Side-chain replacements in a minibinder against a clostridial kinase domain protein

The target is a protein kinase domain-containing protein from Clostridia.

Target sequence: MKCVIELNDCILLGSGSEGSVYLTPEGYALKDFNTIKGAKSEVDILETVKDSRFFPKVLIRISNIVIREYVSGENLYDFLSKNKLSYKISTEIIDLIEDLKSLNFKRINIRNAHLFIDKNENLMVIDPRKSFTKVTPYPKDIIKILLKLNLFDEFLKHLISYNPKLLSYWIAGYNYVVFNYRHVLRYK

Starting binder sequence: MSKEEKLKRLKERLEELKDKLQRIRKGDKNVSISVEELREIIEDILEAKKNGEMEDLQKIVEEF

A model of the two together, with the target as the first chain:
Amino acid sequence: MKCVIELNDCILLGSGSEGSVYLTPEGYALKDFNTIKGAKSEVDILETVKDSRFFPKVLIRISNIVIREYVSGENLYDFLSKNKLSYKISTEIIDLIEDLKSLNFKRINIRNAHLFIDKNENLMVIDPRKSFTKVTPYPKDIIKILLKLNLFDEFLKHLISYNPKLLSYWIAGYNYVVFNYRHVLRYK
Amino acid sequence: MSKEEKLKRLKERLEELKDKLQRIRKGDKNVSISVEELREIIEDILEAKKNGEMEDLQKIVEEF
Repeated sequence: MKCVIELNDCILLGSGSEGSVYLTPEGYALKDFNTIKGAKSEVDILETVKDSRFFPKVLIRISNIVIREYVSGENLYDFLSKNKLSYKISTEIIDLIEDLKSLNFKRINIRNAHLFIDKNENLMVIDPRKSFTKVTPYPKDIIKILLKLNLFDEFLKHLISYNPKLLSYWIAGYNYVVFNYRHVLRYK
Repeated sequence: MSKEEKLKRLKERLEELKDKLQRIRKGDKNVSISVEELREIIEDILEAKKNGEMEDLQKIVEEF
């Protein structure tokens, strides 16, 4: 759960094991990392994805402080629990995954906690992590969300309309999730 | 004001911001960061970006 708390004229967005995040008056996210290594790691990843519209741009890093674009909205699961899966949201998901593939990410999967939908139905990713040890070629957590909410059939309708060449990939991703995560899907 | 003087002043503000955030993280209730203070810092960074000076600024703060 994220809370908005004012602290000395700043709005605290959240705290965690890596540090604290604030909203600046200009509408930027200011991340105060516990370590310089953490701040450098975030900037390295965001530079790798800087040409993708789905990731916030870094303004500057100052030691353990990173100032970057603010990401608003709700995480994907919470948004889709209360709203329809629009064609726009489906195409945002499809385009995000294609961006990651074009950037040769070994880990295509993005956790729900890092996926946000704003009021205009634009998708944004926060806190991307490099994968140094695991290859995950399918967006399993996104597929699990769609399956848990009974939205995967609707997603496939949008996919076929938008870019039918990708159908085999997403069906393979479905099979990957069903084979490896069947018991989790039954409970949520 | 010269480019060098502007960047030096911005560097000083950034060091102060860093120190204040570290004190807040440690629970110091006697330190504050004002909305106006943050606004001025962000505006100066954005101006440096607009003028193509971000690489110079990043070099200056790289050793923080």

None of these binders has been made or assayed, and every structure and binding effect is a prediction.

The first mutant, Leu21 to Val with Arg25 to Tyr, shows poorer predicted binding than the starting design, which remains the baseline. In the baseline's first helix, Leu21 rests against target Leu30 and Ile65, while Arg25 forms a salt bridge with target Asp32 and a hydrogen bond to the backbone of target Phe33. Valine has less reach and tyrosine no positive charge, so either could be responsible, but the mutant cannot be placed reliably on the target.

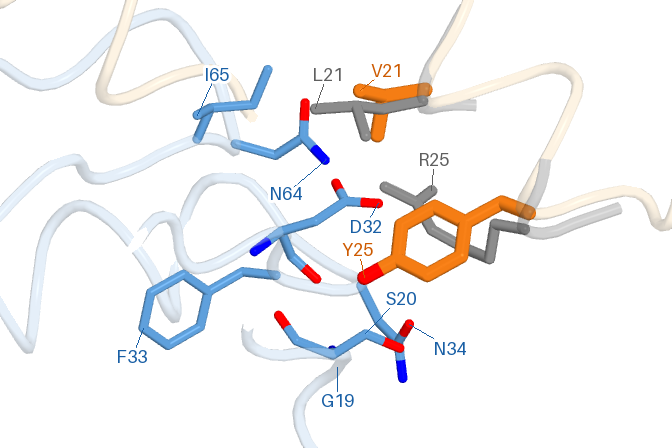
Leu21 to Val and Arg25 to Tyr, laid onto the baseline pose near target Asp32, Phe33 and Ile65, with old side chains gray, new ones orange and target residues blue. The close-ups each come from a single predicted structure, whose polar contacts are dashed; the text follows the consensus of the predictions, so the two can differ.

The mutant combining Leu17 to Ile and Ser32 to Leu may well bind far less tightly than the baseline. Binder Leu17, in the first helix, only grazes target Leu30, and the loop residue Ser32 has no lasting partner. The mutant's position is uncertain, and such sparse contacts do not explain so large a loss.

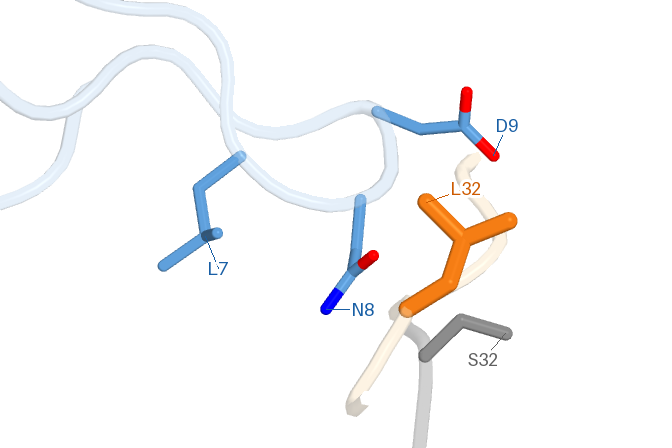
Ser32 to Leu, laid onto the baseline pose near target Leu7, Asn8 and Asp9.

Replacing Ile24 with Thr and Leu57 with Ala weakens predicted affinity. Ile24, in the binder's first helix, lies against target Leu7, and Leu57, in its third, against target Ile60. No dependable pose emerges. Both replacements remove nonpolar surface from a hydrophobic contact, a plausible cost that cannot be divided between them.

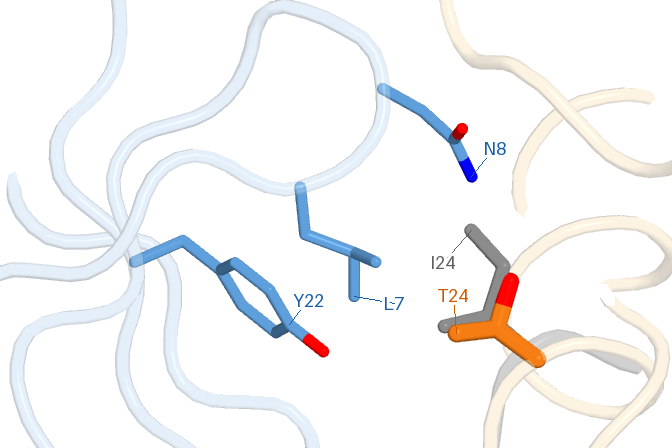
Ile24 to Thr, laid onto the baseline pose near target Leu7, Asn8 and Tyr22.

Ser32 to His, evaluated with Met54 to Glu, neither helps nor hurts predicted binding appreciably, and the baseline is kept. Like the serine, His32 finds no steady partner. Met54, in the binder's third helix, leans on target Ile60, whereas the charged Glu54 makes no persistent contact. The binder also adopts a different pose, so the even result need not mean that position 54 is unimportant.

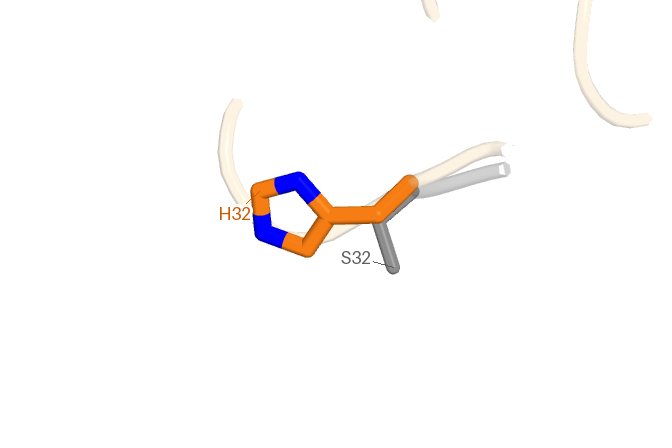
Ser32 to His, with the old binder laid onto the new pose and no target residue near enough to draw.

Under the replacement of Ile42 with Met, predicted affinity goes down. Ile42, in the binder's second helix, sits against target Glu26 and Tyr28. The mutant cannot be positioned with confidence, but a compact, branched side chain may fill this site better than a long, flexible one.

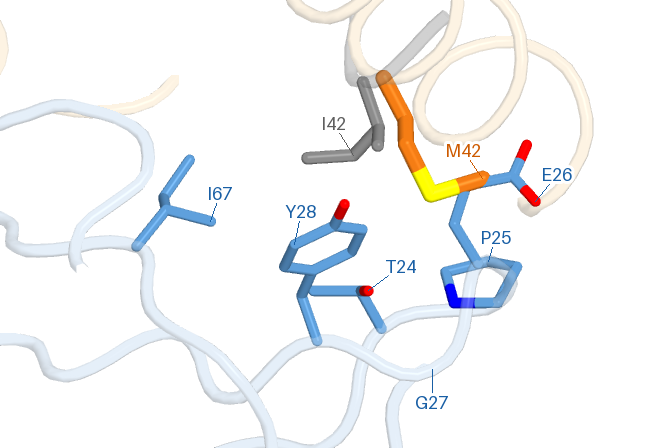
Ile42 to Met, laid onto the baseline pose near target Glu26, Tyr28 and Ile67.

The Val35 to Ser mutant shows better predicted binding and becomes the baseline. Val35, early in the binder's second helix, touches target Pro25, whereas serine lies against target Asp9 and hydrogen-bonds to it. A small polar residue seems to suit this acidic loop, enough to outweigh the lost contacts of binder Ile24 with target Leu7 and binder Leu38 with target Pro25.

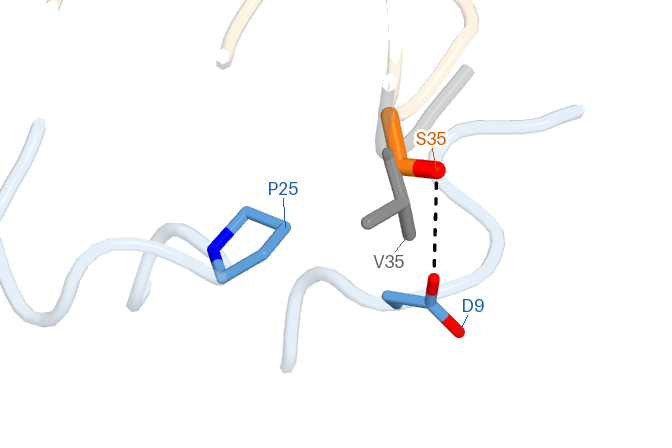
Val35 to Ser, with target Asp9 and Pro25.

With Arg25 to Glu and Phe64 to Tyr, the binder may well hold the target less tightly than the new baseline does. Glutamate reverses the charge that paired with target Asp32 and cannot donate arginine's hydrogen bond to the target Phe33 backbone. Tyrosine adds a hydroxyl to the binder's last residue, which rests on target Ile62. Repulsion is a reasonable suspect, but the pose is unresolved and the replacements are not separated.

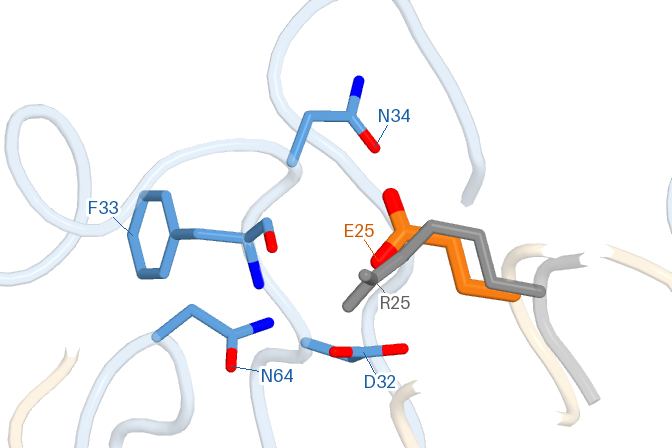
Arg25 to Glu, laid onto the baseline pose near target Asp32, Phe33 and Asn34.

Changing Ile24 to Leu and Met54 to Leu leaves predicted affinity about as it is, and neither replacement is adopted here. Binder position 24 goes from brushing target Cys3 to lying firmly against target Ile5. Position 54 gives up target Ile60 for a faint touch on target Leu59, while binder Val61 gains contact with that isoleucine. These hydrophobic exchanges appear to balance.

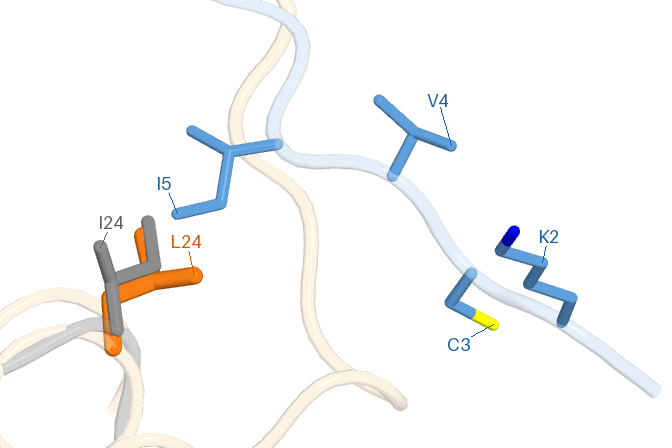
Ile24 to Leu, with target Cys3, Val4 and Ile5.

Arg25 to Trp, evaluated with Ser32 to Arg, hurts predicted binding severely. Tryptophan cannot keep the salt bridge to target Asp32. Binder Ser32 now lies against target Glu6, where arginine might seem a good match, yet the mutant has no trustworthy pose. Lost charge pairing or added bulk at either site could be the cause.

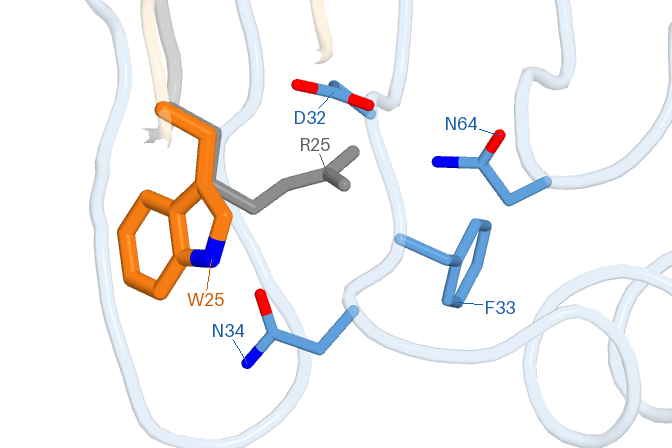
Arg25 to Trp, laid onto the baseline pose near target Asp32, Phe33 and Asn34.

With Ser34 changed to Pro, predicted affinity falls. Both residues, in the loop before the binder's second helix, only skim target Glu6. However, neighboring Ser35 loses its hydrogen bond and packing with target Asp9, and binder Lys18 leaves target Ile65. Proline restricts the backbone and may reorient the loop at their expense.

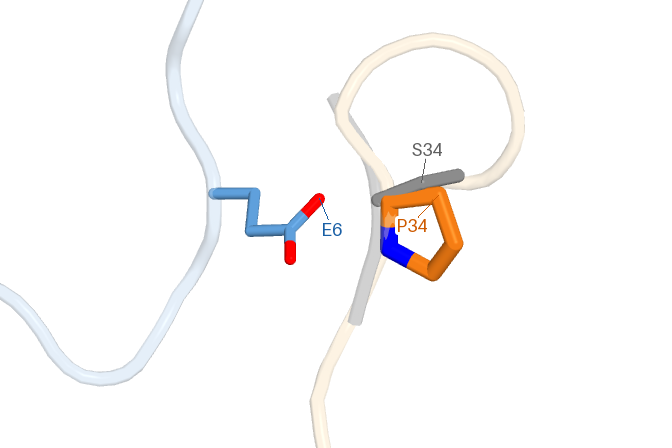
Ser34 to Pro, with the old binder laid onto the new pose beside target Glu6.

The mutant pairing Ser34 to Pro with Met54 to Leu shows far better predicted binding and becomes the baseline. Pro34 still only skims target Glu6, but position 54 moves from target Ile60 to Leu59, and the pose shifts. In the binder's first helix, Leu17 now meets target Ile62, and Leu21 gains target Ile62 and Ser63. Binder Lys18, Arg25 and Ile33 lose their respective contacts with target Ile65, Asp32 and Leu7. Proline alone was unfavorable, so Leu54 makes the difference in its presence, yet Leu54 brought no gain alongside Leu24. The two replacements may cooperate to seat the first helix more snugly.

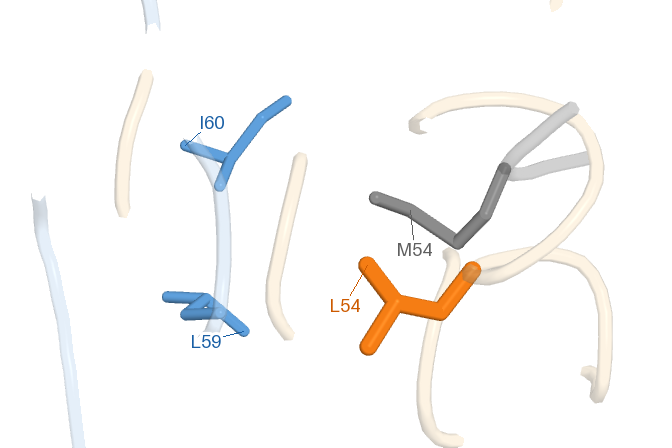
Met54 to Leu, with target Leu59 and Ile60.

Taken together, Ile42 to Met and Glu63 to Asn may well loosen binding relative to this baseline. Met42 keeps isoleucine's contacts with target Glu26 and Ile67 and adds target Tyr28, while binder position 63, in the third helix, has no steady partner before or after. The pose shifts, restoring the salt bridge from binder Arg25 to target Asp32 but undoing the newly gained contacts of binder Leu17 and Leu21. The earlier result with Met42 alone makes it the likelier cause.

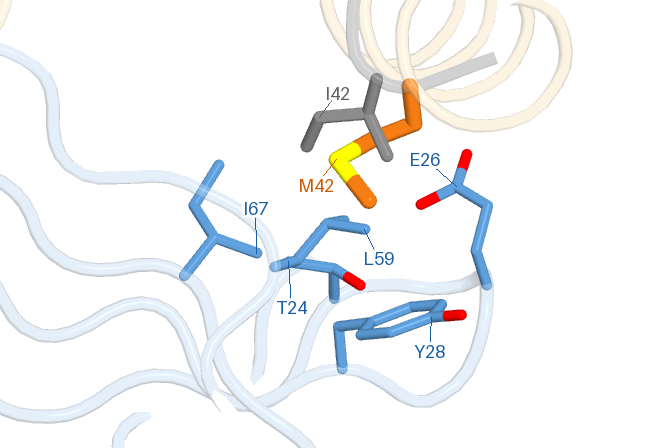
Ile42 to Met, with target Glu26, Tyr28 and Ile67.

Replacing Lys18 with Arg sharply weakens predicted affinity. The lysine, in the binder's first helix, makes only glancing contact with target Ile62, whereas arginine settles against target Ser63 and Ile65. The pose shifts, and binder Arg25 regains target Asp32 and Phe33, but binder Leu17 and Leu21 lose target Ile62, and Leu21 also loses target Ser63. The larger side chain may improve its own contacts while prying its neighbors from theirs.

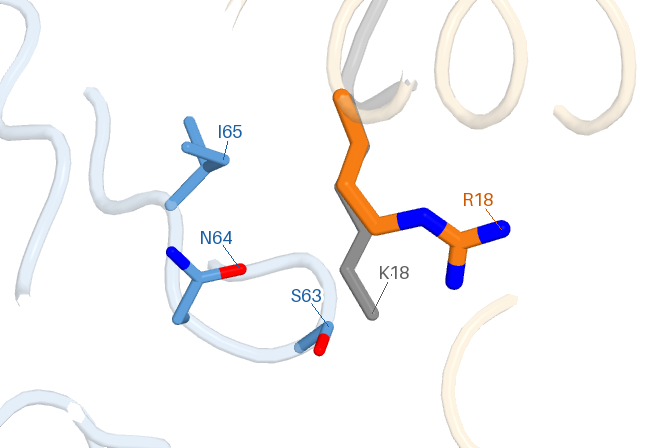
Lys18 to Arg, with the old binder laid onto the new pose near target Ser63, Asn64 and Ile65.

Phe64 to Tyr, evaluated by itself, greatly hurts predicted binding. Neither terminal residue contacts the target consistently in this setting. Even so, binder Leu14 loses target Ile62, Leu57 loses target Ile60, and Gln58 loses its hydrogen bond to the target Val58 backbone. The hydroxyl may disturb the packing of the binder's own helices, although the contacts do not show how.

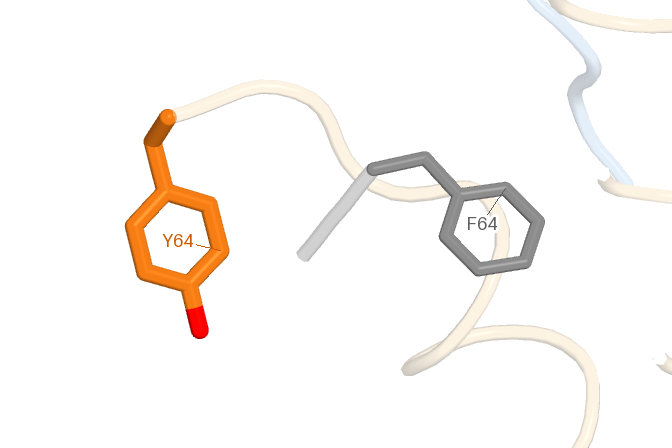
Phe64 to Tyr, with the old binder laid onto the new pose and no target residue near enough to draw.

Under Ile33 to Val and Leu38 to Met, predicted affinity drops steeply. Ile33, in the binder's loop, forms backbone hydrogen bonds with target Val4 and Glu6 and rests on target Ile5, while Val33 instead touches target Leu7. In the binder's second helix, Met38 presses against target Thr24 and Leu30, where leucine made only light contacts. The pose shifts, again recovering the Arg25 salt bridge and costing binder Leu17 and Leu21 their hold on target Ile62. Losing this and the backbone pairing probably matters, though neither replacement is isolated.

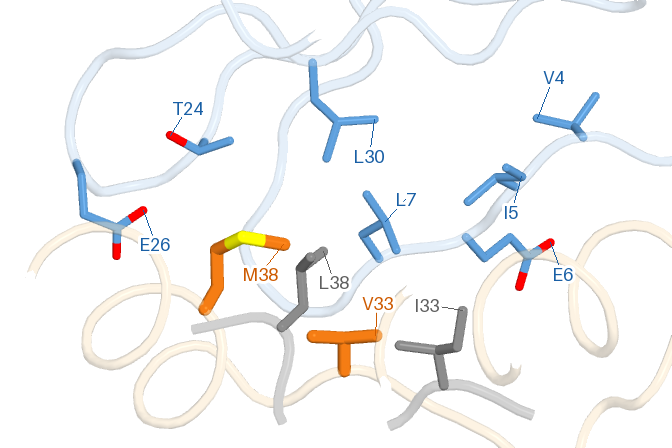
Leu38 to Met and Ile33 to Val, with target Val4, Ile5, Glu6, Leu7, Thr24 and Leu30.

The best design carries Ser34 to Pro, Val35 to Ser and Met54 to Leu. Its interface is modelled with confidence, and it is predicted to bind far better than the starting design.

Final binder sequence: MSKEEKLKRLKERLEELKDKLQRIRKGDKNVSIPSEELREIIEDILEAKKNGELEDLQKIVEEF

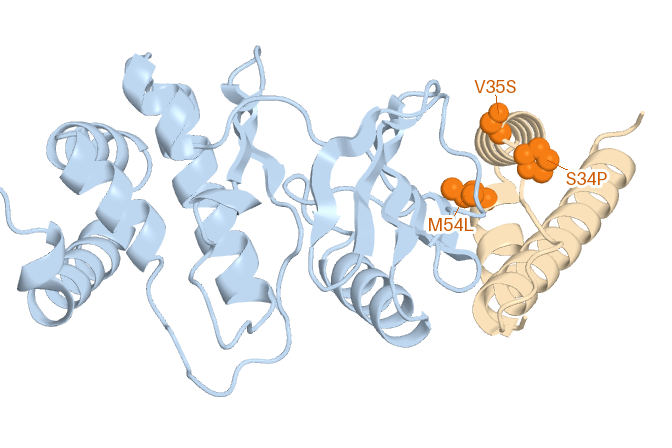
The final complex, with the target pale blue, the binder pale orange and side chains that differ from the start as orange spheres.

The predictions favor a binder that covers target Leu59, Ile60, Ile62 and Ile65 with aliphatic side chains, here Leu14, Leu17, Leu21, Ile45, Leu46, Leu54, Leu57 and Val61. Binder Ile42 fits against target Glu26 and Ile67, and Arg39 supplies positive charge to target Asp9 and Glu26. At the edge of the site, binder Ile33 pairs backbones with target Val4 and Glu6, and the small, polar Ser35 now makes a backbone hydrogen bond to target Glu6. Binder Gln58 and Arg25 add hydrogen bonds to the target backbone, at Val58 and Leu59 and at Asn34 respectively, and Pro34 is favored only in company with Leu54.

The predictions disfavor Met42, Arg18 and Tyr64 in the binder and, less conclusively because they were always paired, replacements of Arg25 and smaller residues at positions 21, 24, 33 and 57. Above all, they argue against recovering the salt bridge to target Asp32 at the cost of the first helix's hydrophobic contact with target Ile62.